Substitutions in a minibinder against a family 113 glycoside hydrolase

Target, a family 113 glycoside hydrolase from Subdoligranulum variabile: MGAVDVMASSGYYPVGSIGQNLDRIEQVVRRMNKPFFFAEAGCMRVQGSAQVPNDWTLQGARDDEEQNRWYQALFAALATRPWLRGAALWDWPLDAAHDSAYSFCHAPALATIRDAWQR

Starting binder, 63 residues: MNNPWVLMDFKTKKVHILTRKSKIDKAMKLVKDKLGSEFKVLKVIDIPTPKEDLRYVTLQEIN

Computed backbone of the complex, before any changes:
Amino acid sequence: MGAVDVMASSGYYPVGSIGQNLDRIEQVVRRMNKPFFFAEAGCMRVQGSAQVPNDWTLQGARDDEEQNRWYQALFAALATRPWLRGAALWDWPLDAAHDSAYSFCHAPALATIRDAWQR
Amino acid sequence: MNNPWVLMDFKTKKVHILTRKSKIDKAMKLVKDKLGSEFKVLKVIDIPTPKEDLRYVTLQEIN
Repeated sequence: MGAVDVMASSGYYPVGSIGQNLDRIEQVVRRMNKPFFFAEAGCMRVQGSAQVPNDWTLQGARDDEEQNRWYQALFAALATRPWLRGAALWDWPLDAAHDSAYSFCHAPALATIRDAWQR
Repeated sequence: MNNPWVLMDFKTKKVHILTRKSKIDKAMKLVKDKLGSEFKVLKVIDIPTPKEDLRYVTLQEIN
């Protein structure tokens, strides 16, 4: 298989505005008539991160449900928008030493992701 | 060191490990040792988009 061109953007939108931003993007995607992905998306396991998922420098208490809430919102938005073909989720750790706050290899977010995939 | 992304493609029902050129060997090892052969490694080849935050992205399958 050779190379495939797709349209993409960053998908680190706040939990409350994922849908609004997708509605804006939809207008462009329909005009360009190309498949669309989030080229990267994710949320840290840090208190408050779902409000600013793009802020990789955010400090705070570990909060696994914060990450989970963000993923729940992402997949809810994706379920109603078939033009959003998928997302590249950041990140999966190369090994135990690279488990970062963004890594989604922990419950509850991993379970949410797995469930969304199996629907 | 950059971890890979996990690309979920809901149209084809495939999951891919997306990585940069410098990390291809580590991503292939991750697939081989931990994830399984149903996962494919894709290299991201960035291309500019015509406007706004949107961009064209070239994905290349590595096997």

All structures and binding outcomes here are computed predictions, and none comes from an assay. The binder's first strand initially runs along target residues 85 to 92, held by backbone hydrogen bonds. Around this stretch the target offers a largely hydrophobic surface, including F37, F75, L78, W92, L94 and W117, with charges at R85 and D91. Each design is compared with the parent, the best sequence so far, and its substitutions are carried forward only if it becomes the new parent. Substitutions always refer to the binder.

1. D9N+V31I neutralizes a strand residue that rests on target F37 and forms a salt bridge with target R85, and enlarges a helix residue with no steady target contact. Under this pair, predicted affinity falls sharply. No reliable pose emerges, so the effects of the lost charge and the added bulk cannot be separated.

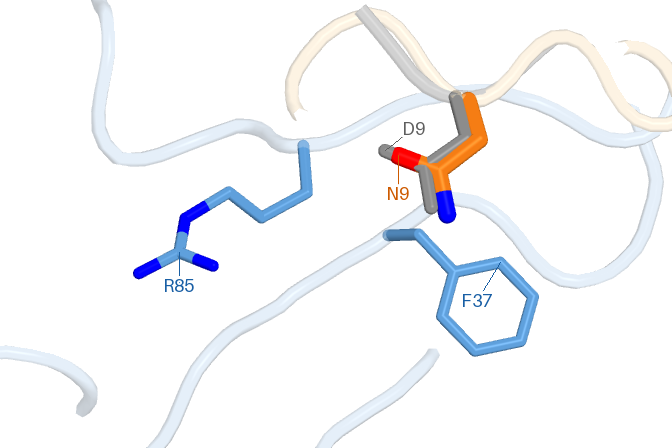
D9N beside target F37 and R85, with the old side chain gray, the new one orange and target residues blue. Only one of the repeated predictions is pictured each time, with dashes for its possible hydrogen bonds; the discussion ignores those that don't recur across predictions.

2. N3M+M8Y replaces an asparagine hydrogen-bonded to target D91 and a methionine lying among target F75, L89, I113 and W117. I read the prediction as a large loss for binding. The binder cannot be placed with confidence. Methionine cannot reproduce the amide's hydrogen bonds, and tyrosine may fit poorly where a flexible chain sat.

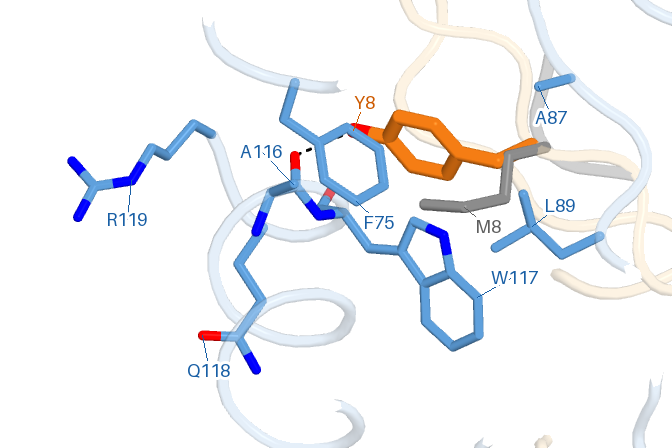
M8Y among target F75, L89 and W117.

3. N3E+E61P changes the same asparagine, which also bonds to the backbone of target L94 and H98, and a fourth-strand glutamate without steady target contact. The pair greatly improves predicted affinity, and this design becomes the parent. The pose shifts: binder E3 only grazes target W92, while binder W5 gains a hydrogen bond to the backbone of target A39. Since position 3 loses contacts, the benefit may come from the new pose or from removing binder E61.

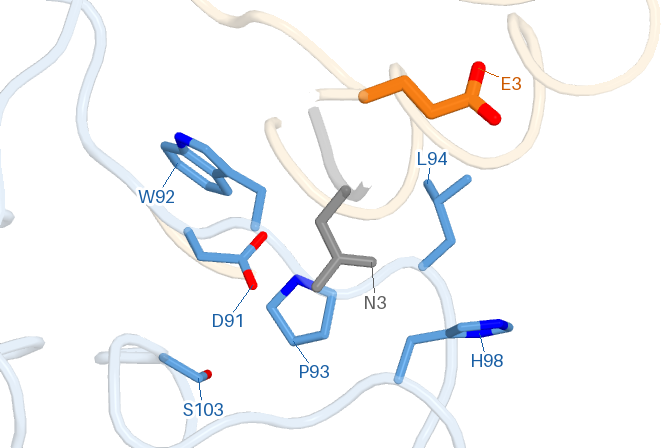
N3E near target D91, W92, L94 and H98.

4. F10D+V15M replaces a loop phenylalanine set against target F75, L78, G86, A116 and W117, and a valine touching target W117. Should these be adopted, the target is expected to be held more weakly. Binder M15 keeps its contact, whereas D10 retains only the backbone hydrogen bond to target R85. Exchanging a ring for a charge in a hydrophobic patch is the likelier cause.

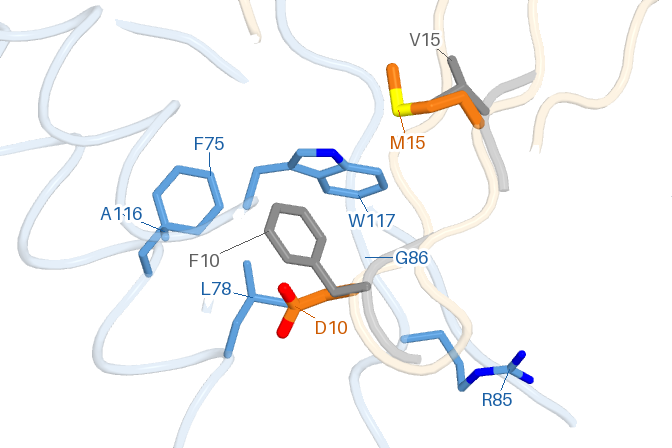
F10D+V15M with target F75, L78, R85 and W117.

5. M8I+D25F alters the methionine, which now touches target L89 and W117 and pairs with the backbone of target A87, and a helix aspartate lacking steady contact. For predicted binding, the pair is strongly detrimental. No dependable pose is obtained. A branched side chain may suit position 8 poorly, although D25F could also contribute.

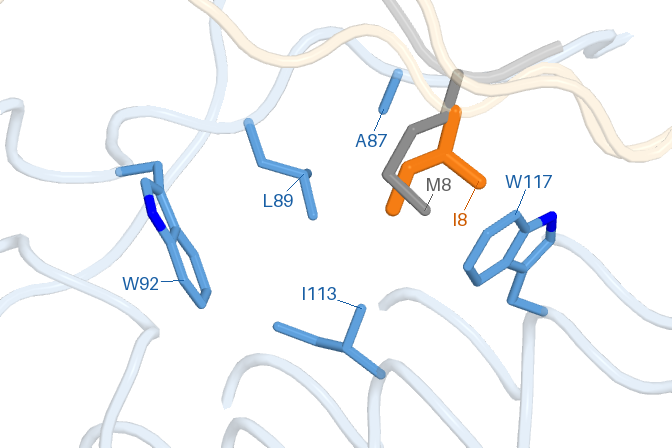
M8I beside target A87, L89 and W117.

6. M8I+P61E makes the same change beside target L89 and W117, and restores glutamate in place of a proline with no steady contact. Under these substitutions, computed affinity drops steeply. The pose is again uncertain. M8I is common to both losses, but it is not tested alone, and the returning glutamate may carry its own cost.

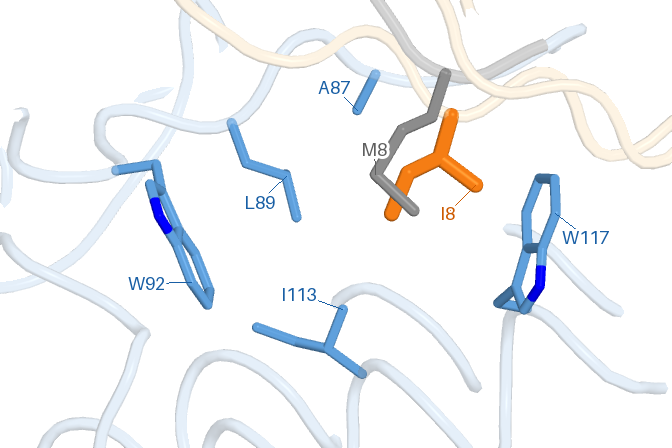
M8I with target L89, W92, I113 and W117.

7. D9S+K14M removes the aspartate contacting target F37 and R85, and a lysine that brushes target W117. In my reading, predicted binding is essentially unchanged. Both new residues touch the target only lightly, and binder F10 trades target A116 and W117 for R85 and A87. The salt bridge appears dispensable in this parent.

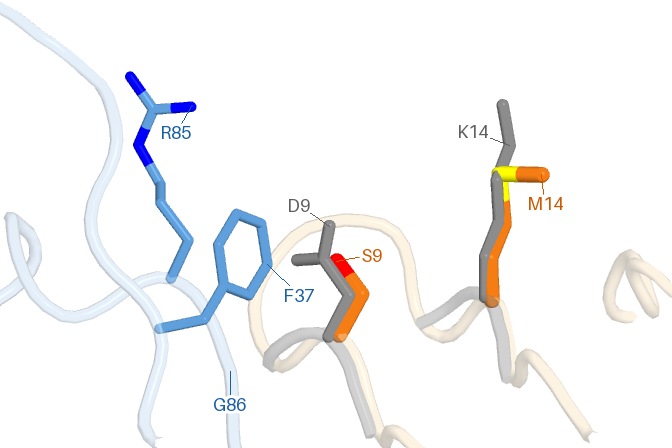
D9S+K14M with target F37, R85 and G86.

8. L7N+F10L makes polar a strand leucine lying on target F37, A87 and A88, and shrinks the phenylalanine in the patch around target F75. The pair greatly weakens predicted affinity. Binder N7 hydrogen-bonds to the backbone of target A88, while binder L10 keeps target F75 and W117 but loses L78, G86 and A116. Reduced hydrophobic burial at either position could account for the loss.

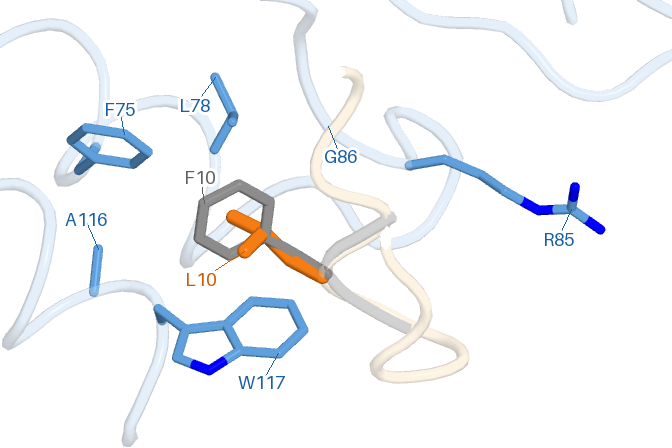
F10L among target F75, L78, A116 and W117.

9. L7I+D9G changes two strand residues that share target F37, the second also pairing with target R85. Should they be adopted, the target is predicted to be held about equally tightly. Binder I7 keeps only target F37, G9 makes little contact, and binder W5 now reaches target F37 as well. Continued hydrophobic cover of that ring may be sufficient.

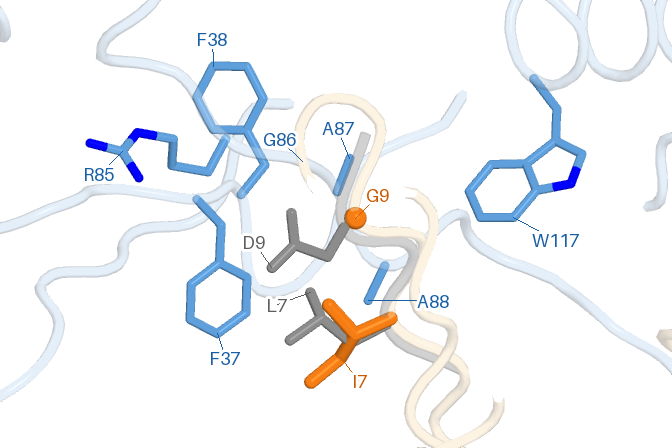
L7I+D9G near target F37, R85, A87 and A88.

10. N2L+D9I replaces a loop asparagine resting on target W90 and the aspartate paired with target R85. For modelled binding, the pair is roughly neutral. Binder L2 has no steady contact and I9 only marginal ones, while binder E3 gains contacts with target P93, L94 and H98. Either these compensate or the lost interactions contribute little.

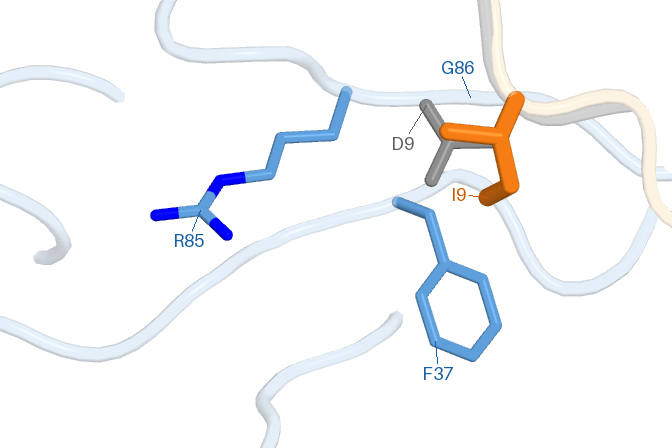
D9I beside target F37, R85 and G86.

11. K23I+V31Y alters two helix residues that, in this parent, touch target L94 and W92 respectively. Under this pair, predicted affinity moves far downward. Binder I23 keeps its contact, but the pose shifts, Y31 meets target F104, and binder V6 and L35 lose target W92. The tyrosine is plausibly too large for the packing around that tryptophan.

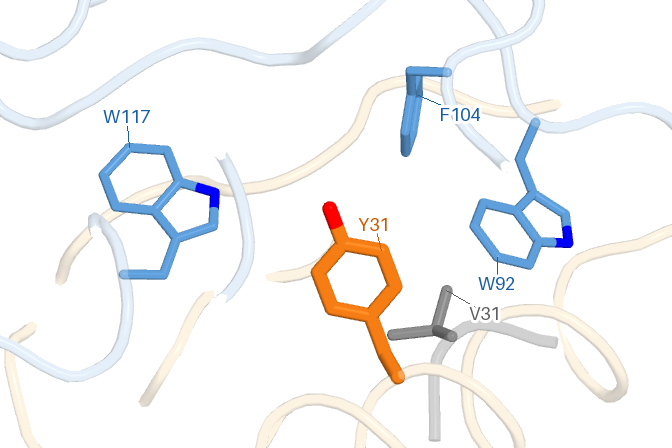
V31Y with target W92, F104 and W117.

12. F10L+V31A shrinks both the ring against target F75 and L78 and the valine on target W92. I take the computed result as a large loss for binding. There is no trustworthy pose to inspect, but both changes remove hydrophobic bulk, and the outcome agrees with the earlier design containing F10L.

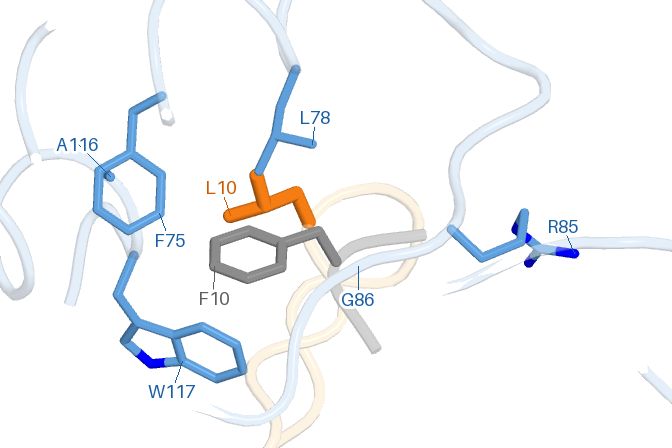
F10L near target F75, L78, G86 and W117.

13. L30I+L35Q changes two helix leucines on target W92, the first also touching target L94 and the second target W117. Together they severely weaken predicted affinity. The binder's placement is unresolved. Altered branching and added polarity may each disturb the helix face that covers the tryptophans.

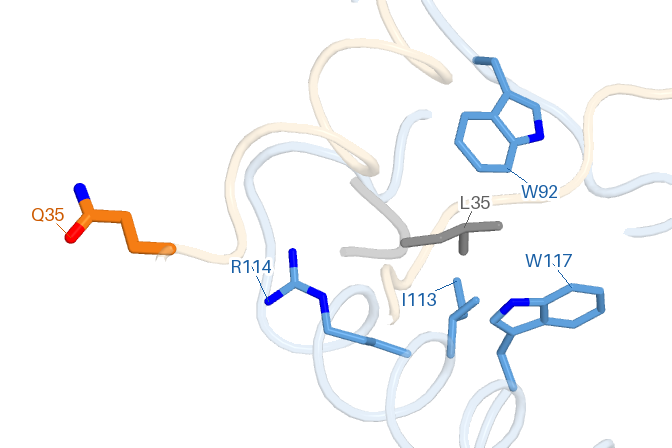
L35Q, laid onto the parent's pose, beside target W92, I113, R114 and W117.

14. E3N+P61R replaces a glutamate that grazes target W92 and a proline without steady contact. Should both be adopted, the target is predicted to be held more tightly, and this design becomes the parent. Binder N3 recovers its hydrogen bonds to target D91 and the backbone of target L94 and H98. Binder R61 lies against target W117 and bonds to its backbone, so both positions plausibly contribute.

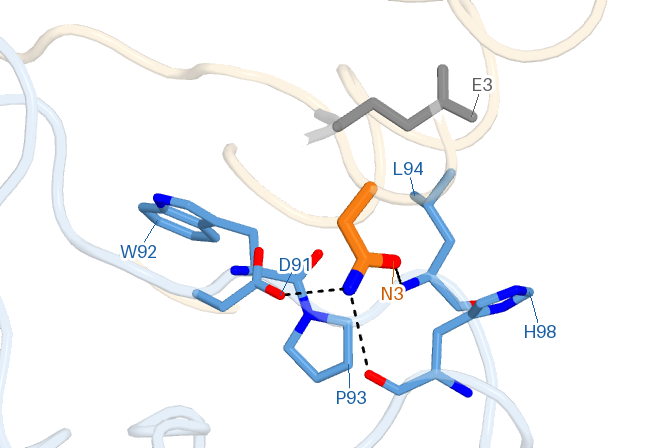
E3N among target D91, W92, P93, L94 and H98.

15. N3H+D9V exchanges that hydrogen-bonding asparagine and the aspartate on target F37 and R85. For predicted binding, the pair is about neutral. Binder H3 keeps the bond to target D91, V9 makes little contact, and binder N2 now bonds to target L94 and H98. The loop seems able to redistribute its polar contacts.

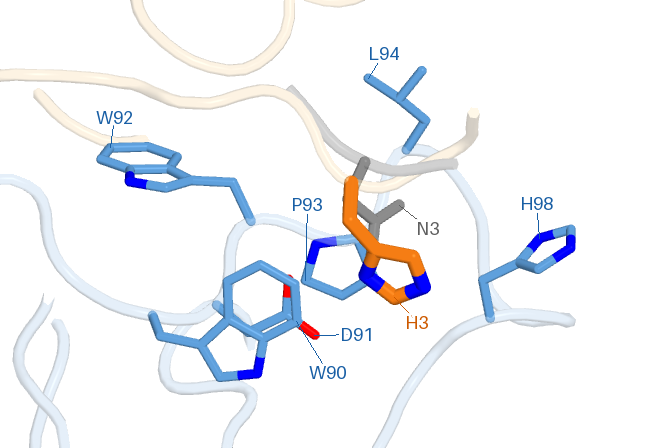
N3H with target W90, D91, P93 and H98.

16. L7F+L35Q replaces the strand leucine on target F37, A87 and A88 and the helix leucine on target W92 and W117. Under this pair, computed affinity moves downward. Both new residues keep those contacts, and binder F7 adds target G86, so their contacts do not explain the loss. Burying a polar amide against the tryptophans may be costly, consistent with design 13.

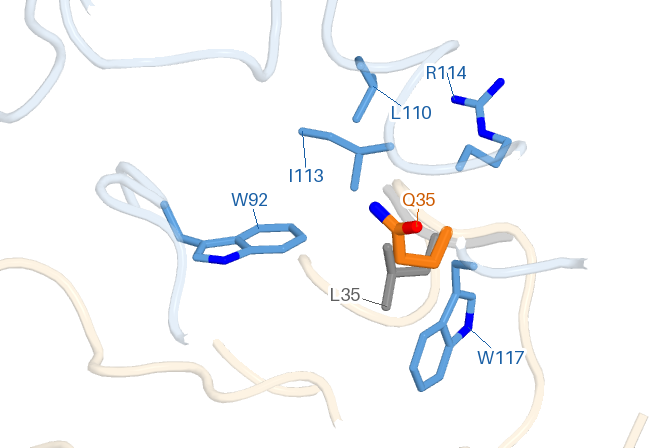
L35Q near target W92, L110, I113 and W117.

17. N2Q+D9N lengthens a loop residue touching target H98 and neutralizes the partner of target R85. As I read it, the pair makes little difference to predicted binding. Binder Q2 only skims the target, and N9 keeps target F37 without the salt bridge. This casts suspicion on V31I in design 1, although the parent there is different.

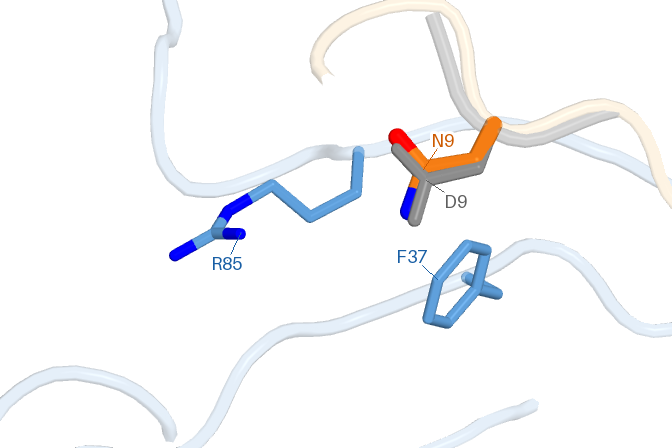
D9N with target F37 and R85.

The best sequence overall is that of design 14: MNNPWVLMDFKTKKVHILTRKSKIDKAMKLVKDKLGSEFKVLKVIDIPTPKEDLRYVTLQRIN

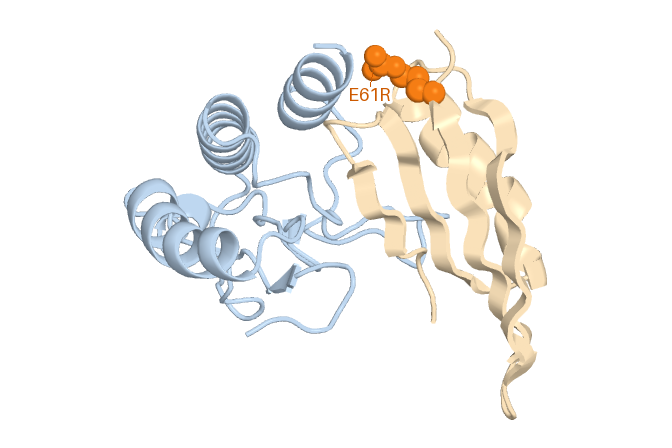
The whole final complex, with the target pale blue, the binder pale orange and the side chain that differs from the start, E61R, as orange spheres.

This design has a confidently modelled interface and far better predicted binding than the start. Because position 3 returns to asparagine, the only net substitution is E61R, which therefore accounts for the overall gain.

The predictions favor a binder that pairs its first strand with the target backbone and covers the neighboring aromatic residues. On the binder, they favor arginine over glutamate at position 61, beside target W117, and phenylalanine at 10, against target F75 and L78. They also favor a flexible methionine at 8, leucine or isoleucine at 7, and a compact aliphatic helix face of L30, V31 and L35 over target W92. Apart from position 61, these preferences are inferred from paired substitutions. Asparagine or histidine at binder position 3 can hydrogen-bond to target D91, while positions 2 and 9 accept varied side chains in the improved parents. The changes to avoid, on these predictions, are smaller or charged residues at 10, branched or aromatic ones at 8, polar ones at 7 or 35, and a change of size at 31.